Mutating an antibody Fv against an acylphosphatase

The starting design is an antibody Fv modelled against the strands and neighbouring loops of an acylphosphatase from Candidatus Marinimicrobia. Structures and outcomes alike are computed, not measured, with each change judged by how a structure predictor scores the interface. Numbering is sequential along each chain.

Target: MTDIRLRLSVQGVVQGVGFRWSTKRAADQLNLTGWVRNESDGSVTAEVEGDPGLIQSFIDELETGNRFAHVTRIDKLPVELVHDSSSFHILH

Starting design: VH: QVQLVQSGAEVKKPGSSVKVSCKASGGSSSNDGIGWVRQAPGQGLEWVGSVFPAADVTNYARKFQGRVTITADKSSNIAYMELTSLRFEDTAVYYCARERVRMSPSDPLPVSSSFDVWGQGTTVTVSS VL: QSALTQPPSASGSPGQSVTISCTGTYNDVGKLRPVSWYQQHAGKVPKLMIFEDSKRPSGVPDRFSGSKSGNTASLTVSGLQAEDEADYYCSSLARNFTEIVFGGGTKLTVL

Modelled complex:
């Protein structure tokens, strides 16, 4: 088995700082699919699908790659593969 | 047919550690996890933590964070739960259970988790 | 969500219907996530009876049904039989979806 899909909850100062756009950029650079969305409680939810090693690089980039964000925690839950062939999307 | 078989009963002193094993037999899905649920005498069910070996994800109940380590050996299909710094209130039956995570195809926000196969339980007794 | 509240006991006579509630607390603002129900006979391991609010695993009789409205899930046992006497637990993922919460349990007595 090569691909996995994770539901992520990203907590911290992560809204109003371009975080969803930096998340999409990271996913696109790593050829990962999924989505990212702001939540009403100030957190960001994402799903990401692809190679486990690339997903780890994606998570590392989320933690440190946006200089205006401050990520305090990323919670993870494995979910079913969707096999969405298009790309990574920002949801509103 | 999936079956979970746990290691035998343990008697431990306060301050010591216990490691319970859970061997899965039968087929497994890449999204299947192993959850650990305990039940103190006369009490209800309490989640301790879960491991999802294929995704290399481990989640712990906040109450146990810092004292519990849950691992899995993919080659043997054995999961382990180790609880350290044991206290009298840790006396309980510890269950492992196969964890299934589901989401709605029409609503990507709802996720759920359920335990559809349970091990026989491992009694851990903490006494002086 | 930090707690699921169940009544400590419920009872009914053979042939009747009994409903057991499971209510999420205010600290988990938003909808209660999909609920599972477990049956546990004395001295036995738990058994999954309902998942995703209302779905039954294979082998669970259709007299066990689940529903959810607002922050309250319900397990209904119709056509009550003596073997339904057991403890019943609800469970859901917390708001952060990485923690699993169980209700305190309901002891169902068949009179």
């Amino acid at each position: 088995m090569t691909d996995i899909r994770l539901r992520l909850s990203v907590q911290g100062v992560v809204q109003g700082v371009g975080f969803r756009w930096s998340t999409k950029r990271a996913a696109d650079q790593l050829n990962l699919t999924g989505w990212v969305r702001n939540e009403s409680d100030g957190s960001v939810t994402a799903e990401v699908e692809g190679d486990p090693g690339l997903i780890q690089s994606f998570i590392d980039e989320l933690e440190t790659g946006n200089r205006f964000a401050h990520v305090t925690r990323i919670d993870k839950l494995p979910v079913e593969l969707v096999h969405d062939s298009s790309s990574f999307h920002i949801l509103h | 047919q999936v079956q979970l078989v746990q290691s035998g009963a343990e008697v431990k002193k306060p301050g010591s550690s216990v490691k319970v094993s859970c061997k899965a037999s039968g087929g497994s899905s890449s999204n299947d996890g192993i959850g650990w649920v305990r039940q103190a005498p006369g009490q209800g069910l309490e989640w301790v933590g879960s491991v999802f070996p294929a995704a290399d994800v481990t989640n712990y109940a906040r109450k146990f964070q810092g004292r519990v380590t849950i691992t899995a050996d993919k080659s043997s299909n054995i999961a382990y739960m180790e609880l350290t710094s044991l206290r009298f209130e840790d006396t309980a039956v510890y269950y492992c259970a196969r964890e299934r995570v589901r989401m709605s195809p029409s609503d990507p926000l709802p996720v759920s988790s359920s335990f559809d196969v349970w091990g026989q339980g491992t009694t851990v007794t903490v006494s002086s | 969500q930090s707690a699921l509240t169940q009544p400590p006991s419920a009872s009914g006579s053979p042939g009747q219907s009994v409903t057991i509630s499971c209510t999420g607390t205010y600290n988990d603002v938003g909808k209660l996530r999909p609920v599972s129900w477990y049956q546990q006979h004395a001295g036995k391991v738990p058994k999954l009876m309902i998942f995703e609010d209302s779905k039954r695993p294979s082998g669970v009789p259709d007299r066990f049904s689940g529903s959810k409205s607002g922050n309250t899930a319900s397990l209904t046992v119709s056509g009550l039989q003596a073997e339904d006497e057991a403890d019943y637990y609800c469970s859901s993922l917390a708001r952060n979806f990485t923690e699993i919460v169980f209700g305190g349990g309901t002891k169902l007595t068949v009179l």

Heavy-chain F52, A55, V57, V101, M103 and V111 gather around the target's K76 to V79, and heavy-chain N59 hydrogen-bonds to the K76 backbone. Light-chain F97 reaches from target R7 to L77, while light-chain R95 forms a salt bridge with target D41. Each step mutates the best design so far, called the parent.

What do heavy-chain N31->S and L109->Q do? N31 only grazes target V79 and E80, and the L109 backbone hydrogen-bonds to target R7. The variant is superior by the score and becomes the parent. S31 settles against V79 and E80, and Q109 keeps the backbone bond. Heavy-chain S30 and P108 also reach target I4 and R37, respectively. The smaller serine may allow a closer fit, but neither mutation is tested alone.

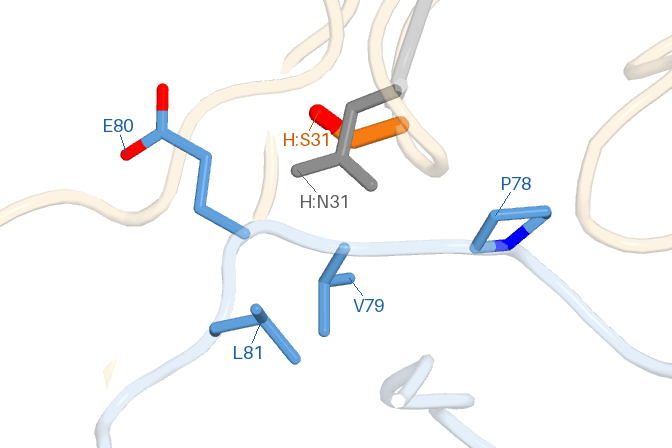
Heavy-chain N31->S near target V79 and E80, with the old side chain gray, the new one orange and the target blue. In every panel, a dashed line is a polar contact in that particular model; the text goes by what most predictions agree on, which may be fewer bonds.

How do heavy-chain S31->L, F52->W and N59->E fare? S31 touches target V79 and E80, F52 covers L77 and P78, and N59 bonds to the K76 backbone. By the score, the result is far inferior. No reliable pose emerges, so crowding or a lost hydrogen bond can only be suspected.

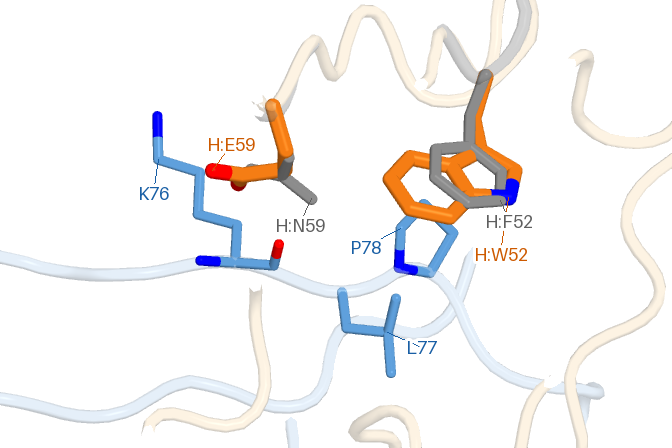
Heavy-chain N59->E and F52->W, overlaid on the parent's pose by target K76, L77 and P78.

What about heavy-chain R102->H and M103->N with light-chain F97->W? R102 forms a salt bridge with target E80, M103 touches V79 and E80, and F97 lies against R7, L8, S9 and L77. The score is about level, and the parent stays. H102 loses the bridge and W97 touches only R7, while N103 adds a hydrogen bond to the E80 backbone. Gains and losses may cancel.

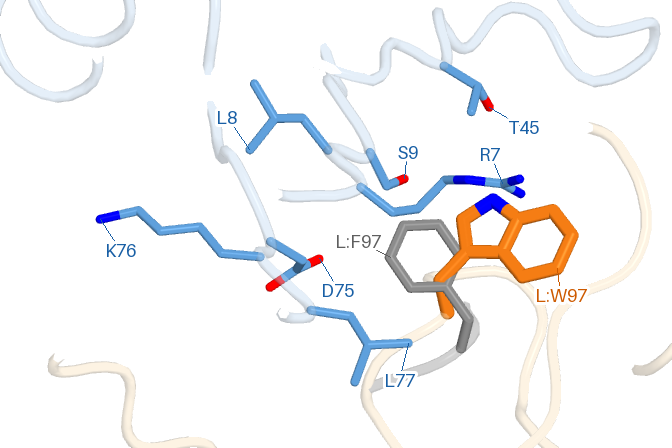
Light-chain F97->W among target R7, L8, S9 and L77.

What follows from heavy-chain F52->L with light-chain N96->H? F52 rests on target L77 and P78, while N96 just brushes D75. This pair is far inferior by the score and cannot be placed with confidence. Leucine may be a poor substitute for the broad aromatic face, though the histidine could also contribute.

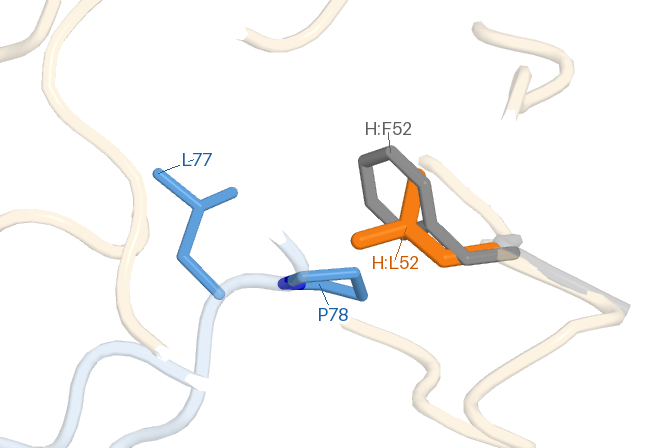
Heavy-chain F52->L, overlaid on the parent's pose by target L77 and P78.

And heavy-chain F52->N alone, replacing the ring over target L77 and P78? It too is far inferior by the score, with no dependable pose. A small polar amide probably cannot cover this nonpolar patch.

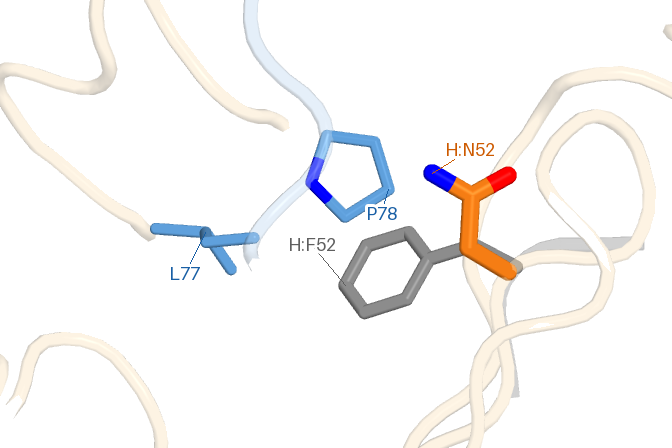
Heavy-chain F52->N, overlaid on the parent's pose by target L77 and P78.

What happens with heavy-chain N59->S, where asparagine hydrogen-bonds to the target's K76 backbone? The score marks it as far inferior, and its placement is uncertain. Serine can form hydrogen bonds, but may be too short to make this one.

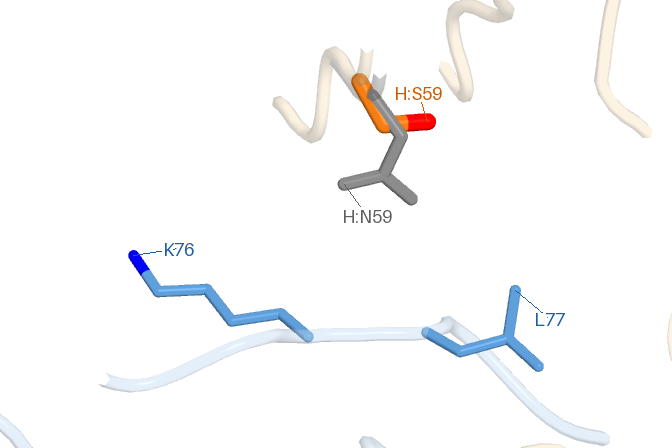
Heavy-chain N59->S, overlaid on the parent's pose by target K76 and L77.

How do heavy-chain S31->F and F52->Y combine with light-chain T98->R? S31 meets target V79 and E80, F52 meets L77 and P78, and T98 meets D75. The combination is far inferior by the score. All three side chains grow, so crowding is plausible, but there is no trustworthy pose to show it.

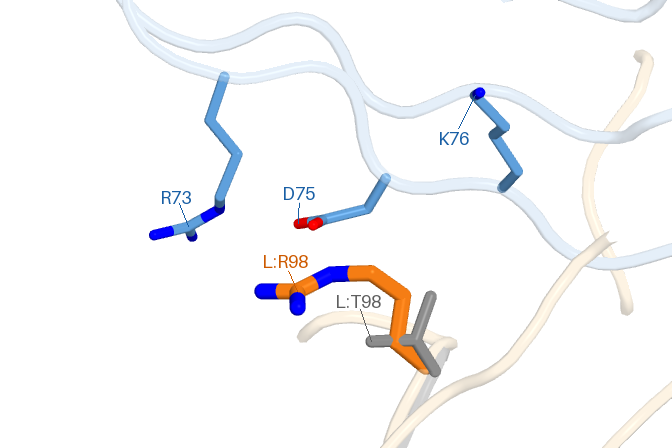
Light-chain T98->R, overlaid on the parent's pose by target R73, D75 and K76.

What comes of heavy-chain M103->R with light-chain F97->Y and T98->A? M103 lies on target V79 and E80, F97 on R7 to S9 and L77, and T98 on D75. Superior by the score, this variant becomes the parent. R103 forms a salt bridge with target E47 and bonds to the E80 backbone, despite nearing the target's positive R5 and R7. Y97 hydrogen-bonds to R7, A98 still touches D75, and light-chain N96 gains a hydrogen bond to D75. The added polar contacts may explain the gain, though this step singles out no mutation.

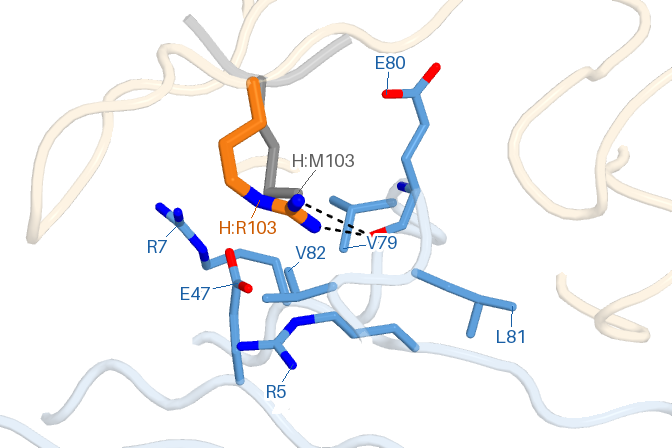
Heavy-chain M103->R among target R5, R7, E47, V79 and E80.

What does heavy-chain V57->E do, where valine leans on target K76 and P78? It proves far inferior by the score and yields no reliable pose. Despite the nearby lysine, burying a charge against proline is probably costly.

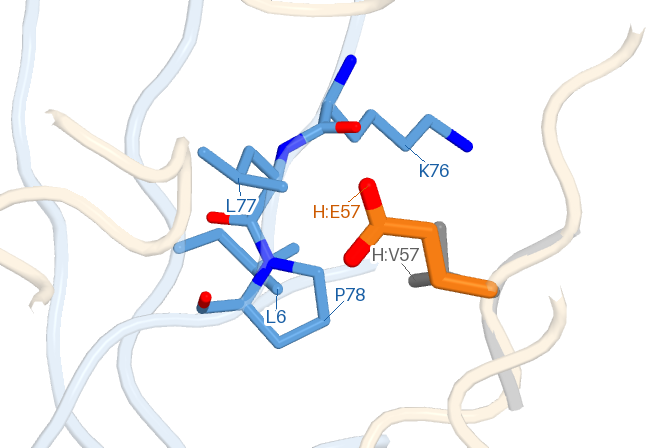
Heavy-chain V57->E, overlaid on the parent's pose by target K76 and P78.

How does light-chain L93->E fare, where leucine touches target L77? The variant is far inferior by the score. E93 makes no lasting target contact, probably because a carboxylate is a poor partner for leucine.

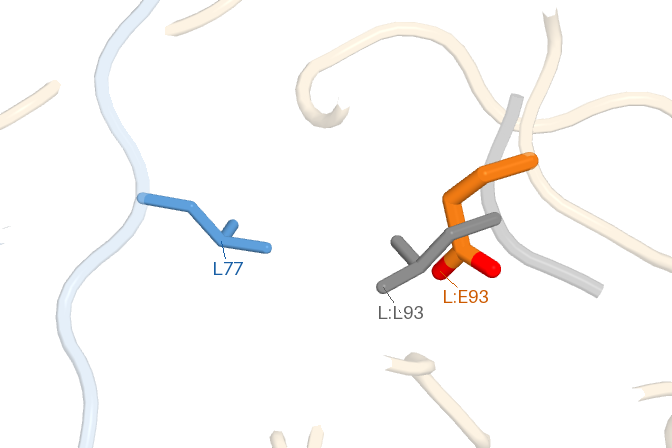
Light-chain L93->E beside target L77.

What about heavy-chain F52->Y and N59->L with light-chain N96->Y? F52 covers target L77 and P78, N59 bonds to the K76 backbone, and N96 bonds to D75. By the score this set is far inferior, and its pose is unresolved. Losing both asparagines' hydrogen bonds is a plausible cause.

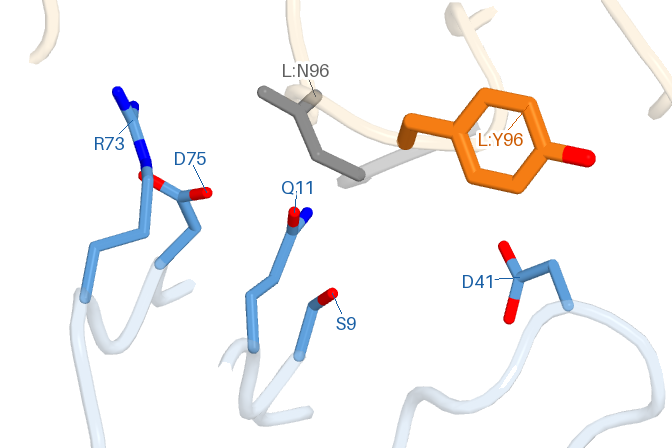
Light-chain N96->Y, overlaid on the parent's pose by target S9, Q11 and D75.

What do heavy-chain S31->T, A54->R and P108->L bring? S31 touches target V79 and E80, A54 skims I4, and P108 touches R37. The score is essentially unchanged, so the parent stays. T31 adds contact with target P78, R54 still only skims I4, and L108 loses R37. These positions seem tolerant of such changes.

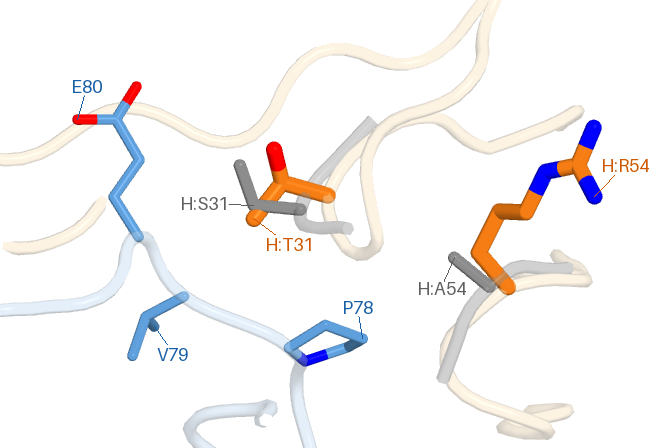
Heavy-chain S31->T and A54->R with target P78, V79 and E80.

What happens with heavy-chain V101->F and light-chain Y97->I? V101 sits on target L77 and V79, while Y97 bonds to R7 and touches L77. The pair is far inferior by the score. F101 keeps V79 but loses L77. I97 touches R7, S9, D75 and L77 without the hydrogen bond, and light-chain N96 loses its bond to D75. Phenylalanine may be too bulky here, or position 97 may need a ring.

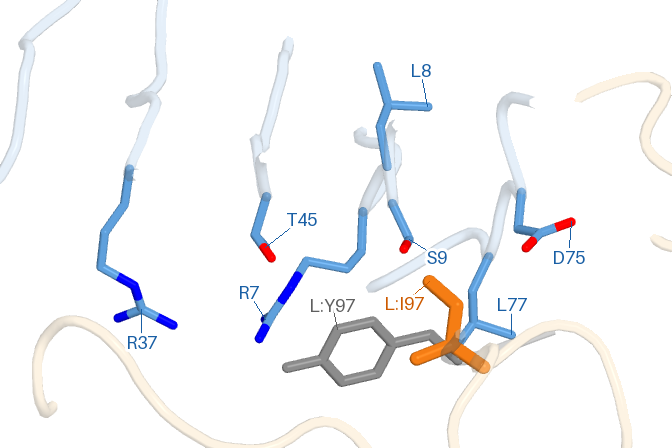
Light-chain Y97->I among target R7, S9, D75 and L77.

What if light-chain Y97->F removes only the hydroxyl from the residue that hydrogen-bonds to target R7? The two are comparable by the score, and the parent keeps tyrosine. F97 lies against target R7, L8, S9 and L77. The bond appears dispensable, suggesting that the eighth step owes more to its other mutations.

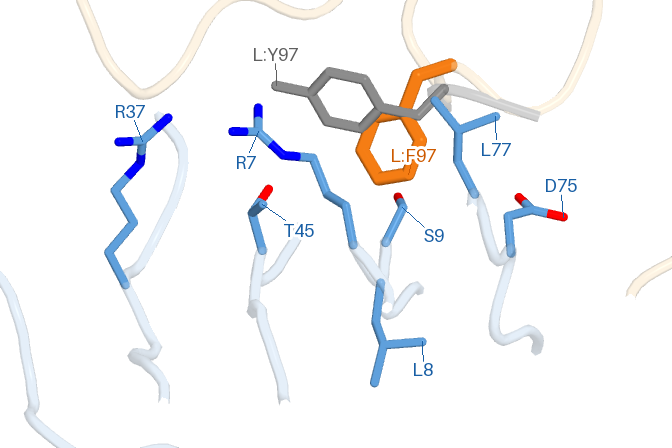
Light-chain Y97->F among target R7, L8, S9 and L77.

How do heavy-chain V57->Y and light-chain N96->H fare? V57 touches target K76 and P78, and N96 bonds to D75. The score rates the variant far inferior. Y57 keeps both contacts and adds target L6, while H96 leaves D75 to bond to target S9 and touch Q11. Losing D75 or accommodating tyrosine may cost more than the new contacts return.

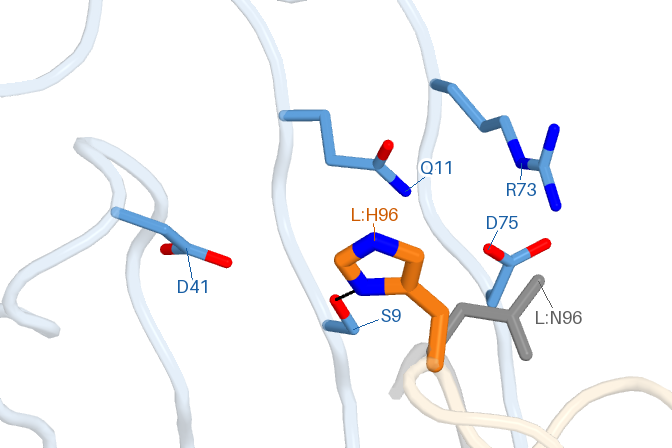
Light-chain N96->H near target S9, Q11 and D75.

What does heavy-chain F52->Y do by itself, over target L77 and P78? It roughly ties by the score and is not kept. Y52 covers the same residues, supporting a need for an aromatic ring. The losses in the seventh and eleventh steps therefore probably involve their other mutations.

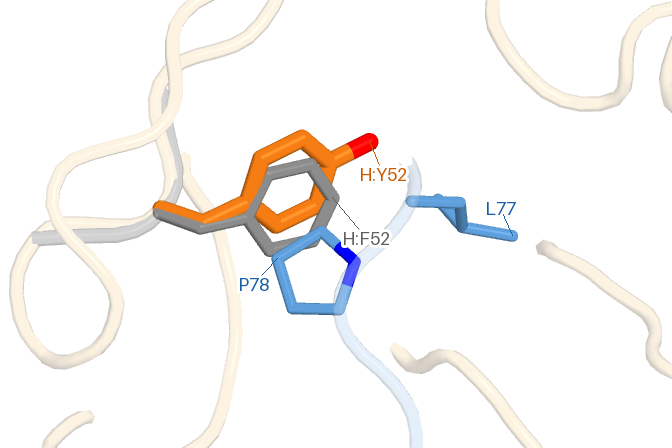
Heavy-chain F52->Y beside target L77 and P78.

What comes of heavy-chain P110->S, where proline has no consistent target contact? The variant is superior by the score and becomes the parent. S110 has no consistent contact either, but heavy-chain Q109 now touches target W35 and hydrogen-bonds to R37, which heavy-chain P108 releases. Light-chain R95 also settles against target D41. Removing proline's constraint may let the heavy-chain loop rearrange.

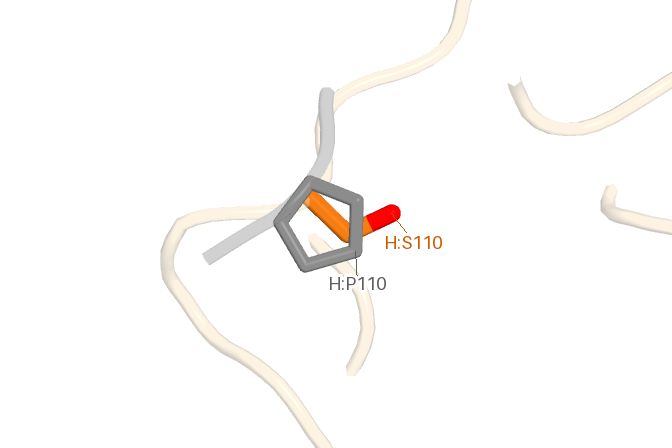
Heavy-chain P110->S, with no target residue near enough to draw.

This design is the best overall, far superior to the start by the score, with a confidently predicted interface. It carries heavy-chain N31->S, M103->R, L109->Q and P110->S, plus light-chain F97->Y and T98->A.

Final design: VH: QVQLVQSGAEVKKPGSSVKVSCKASGGSSSSDGIGWVRQAPGQGLEWVGSVFPAADVTNYARKFQGRVTITADKSSNIAYMELTSLRFEDTAVYYCARERVRRSPSDPQSVSSSFDVWGQGTTVTVSS VL: QSALTQPPSASGSPGQSVTISCTGTYNDVGKLRPVSWYQQHAGKVPKLMIFEDSKRPSGVPDRFSGSKSGNTASLTVSGLQAEDEADYYCSSLARNYAEIVFGGGTKLTVL

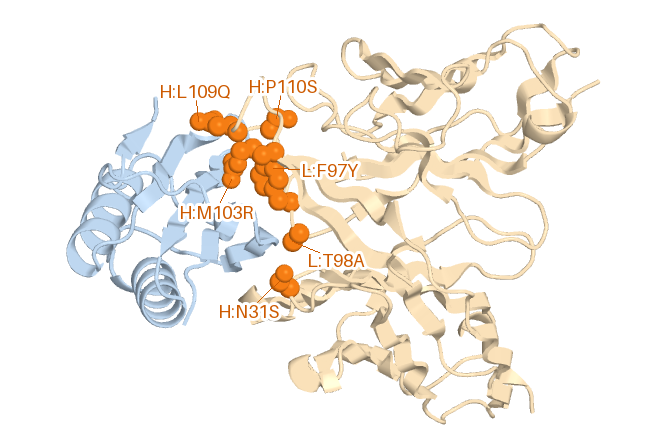
The whole final complex, with the target pale blue, the binder pale orange and side chains that differ from the start as orange spheres.

What does this target want from a binder? The predictions favor nonpolar cover over its L77, P78 and V79: phenylalanine or tyrosine at heavy-chain 52, compact valines at heavy-chain 57 and 101, and leucine at light-chain 93. Phenylalanine or tyrosine at light-chain 97 links that patch to target R7.

Around this core, they favor polar side chains with enough reach. Heavy-chain N59 serves the target's K76 backbone, and light-chain N96 and heavy-chain R103 serve target D75 and E47, though those two are only varied alongside other mutations. Serine at heavy-chain 110 appears to help heavy-chain Q109 reach target W35 and R37. The predictions disfavor acidic residues at heavy-chain 57 or light-chain 93, removing the ring at heavy-chain 52, and shortening heavy-chain N59, and they suggest caution in enlarging several closely fitted side chains at once.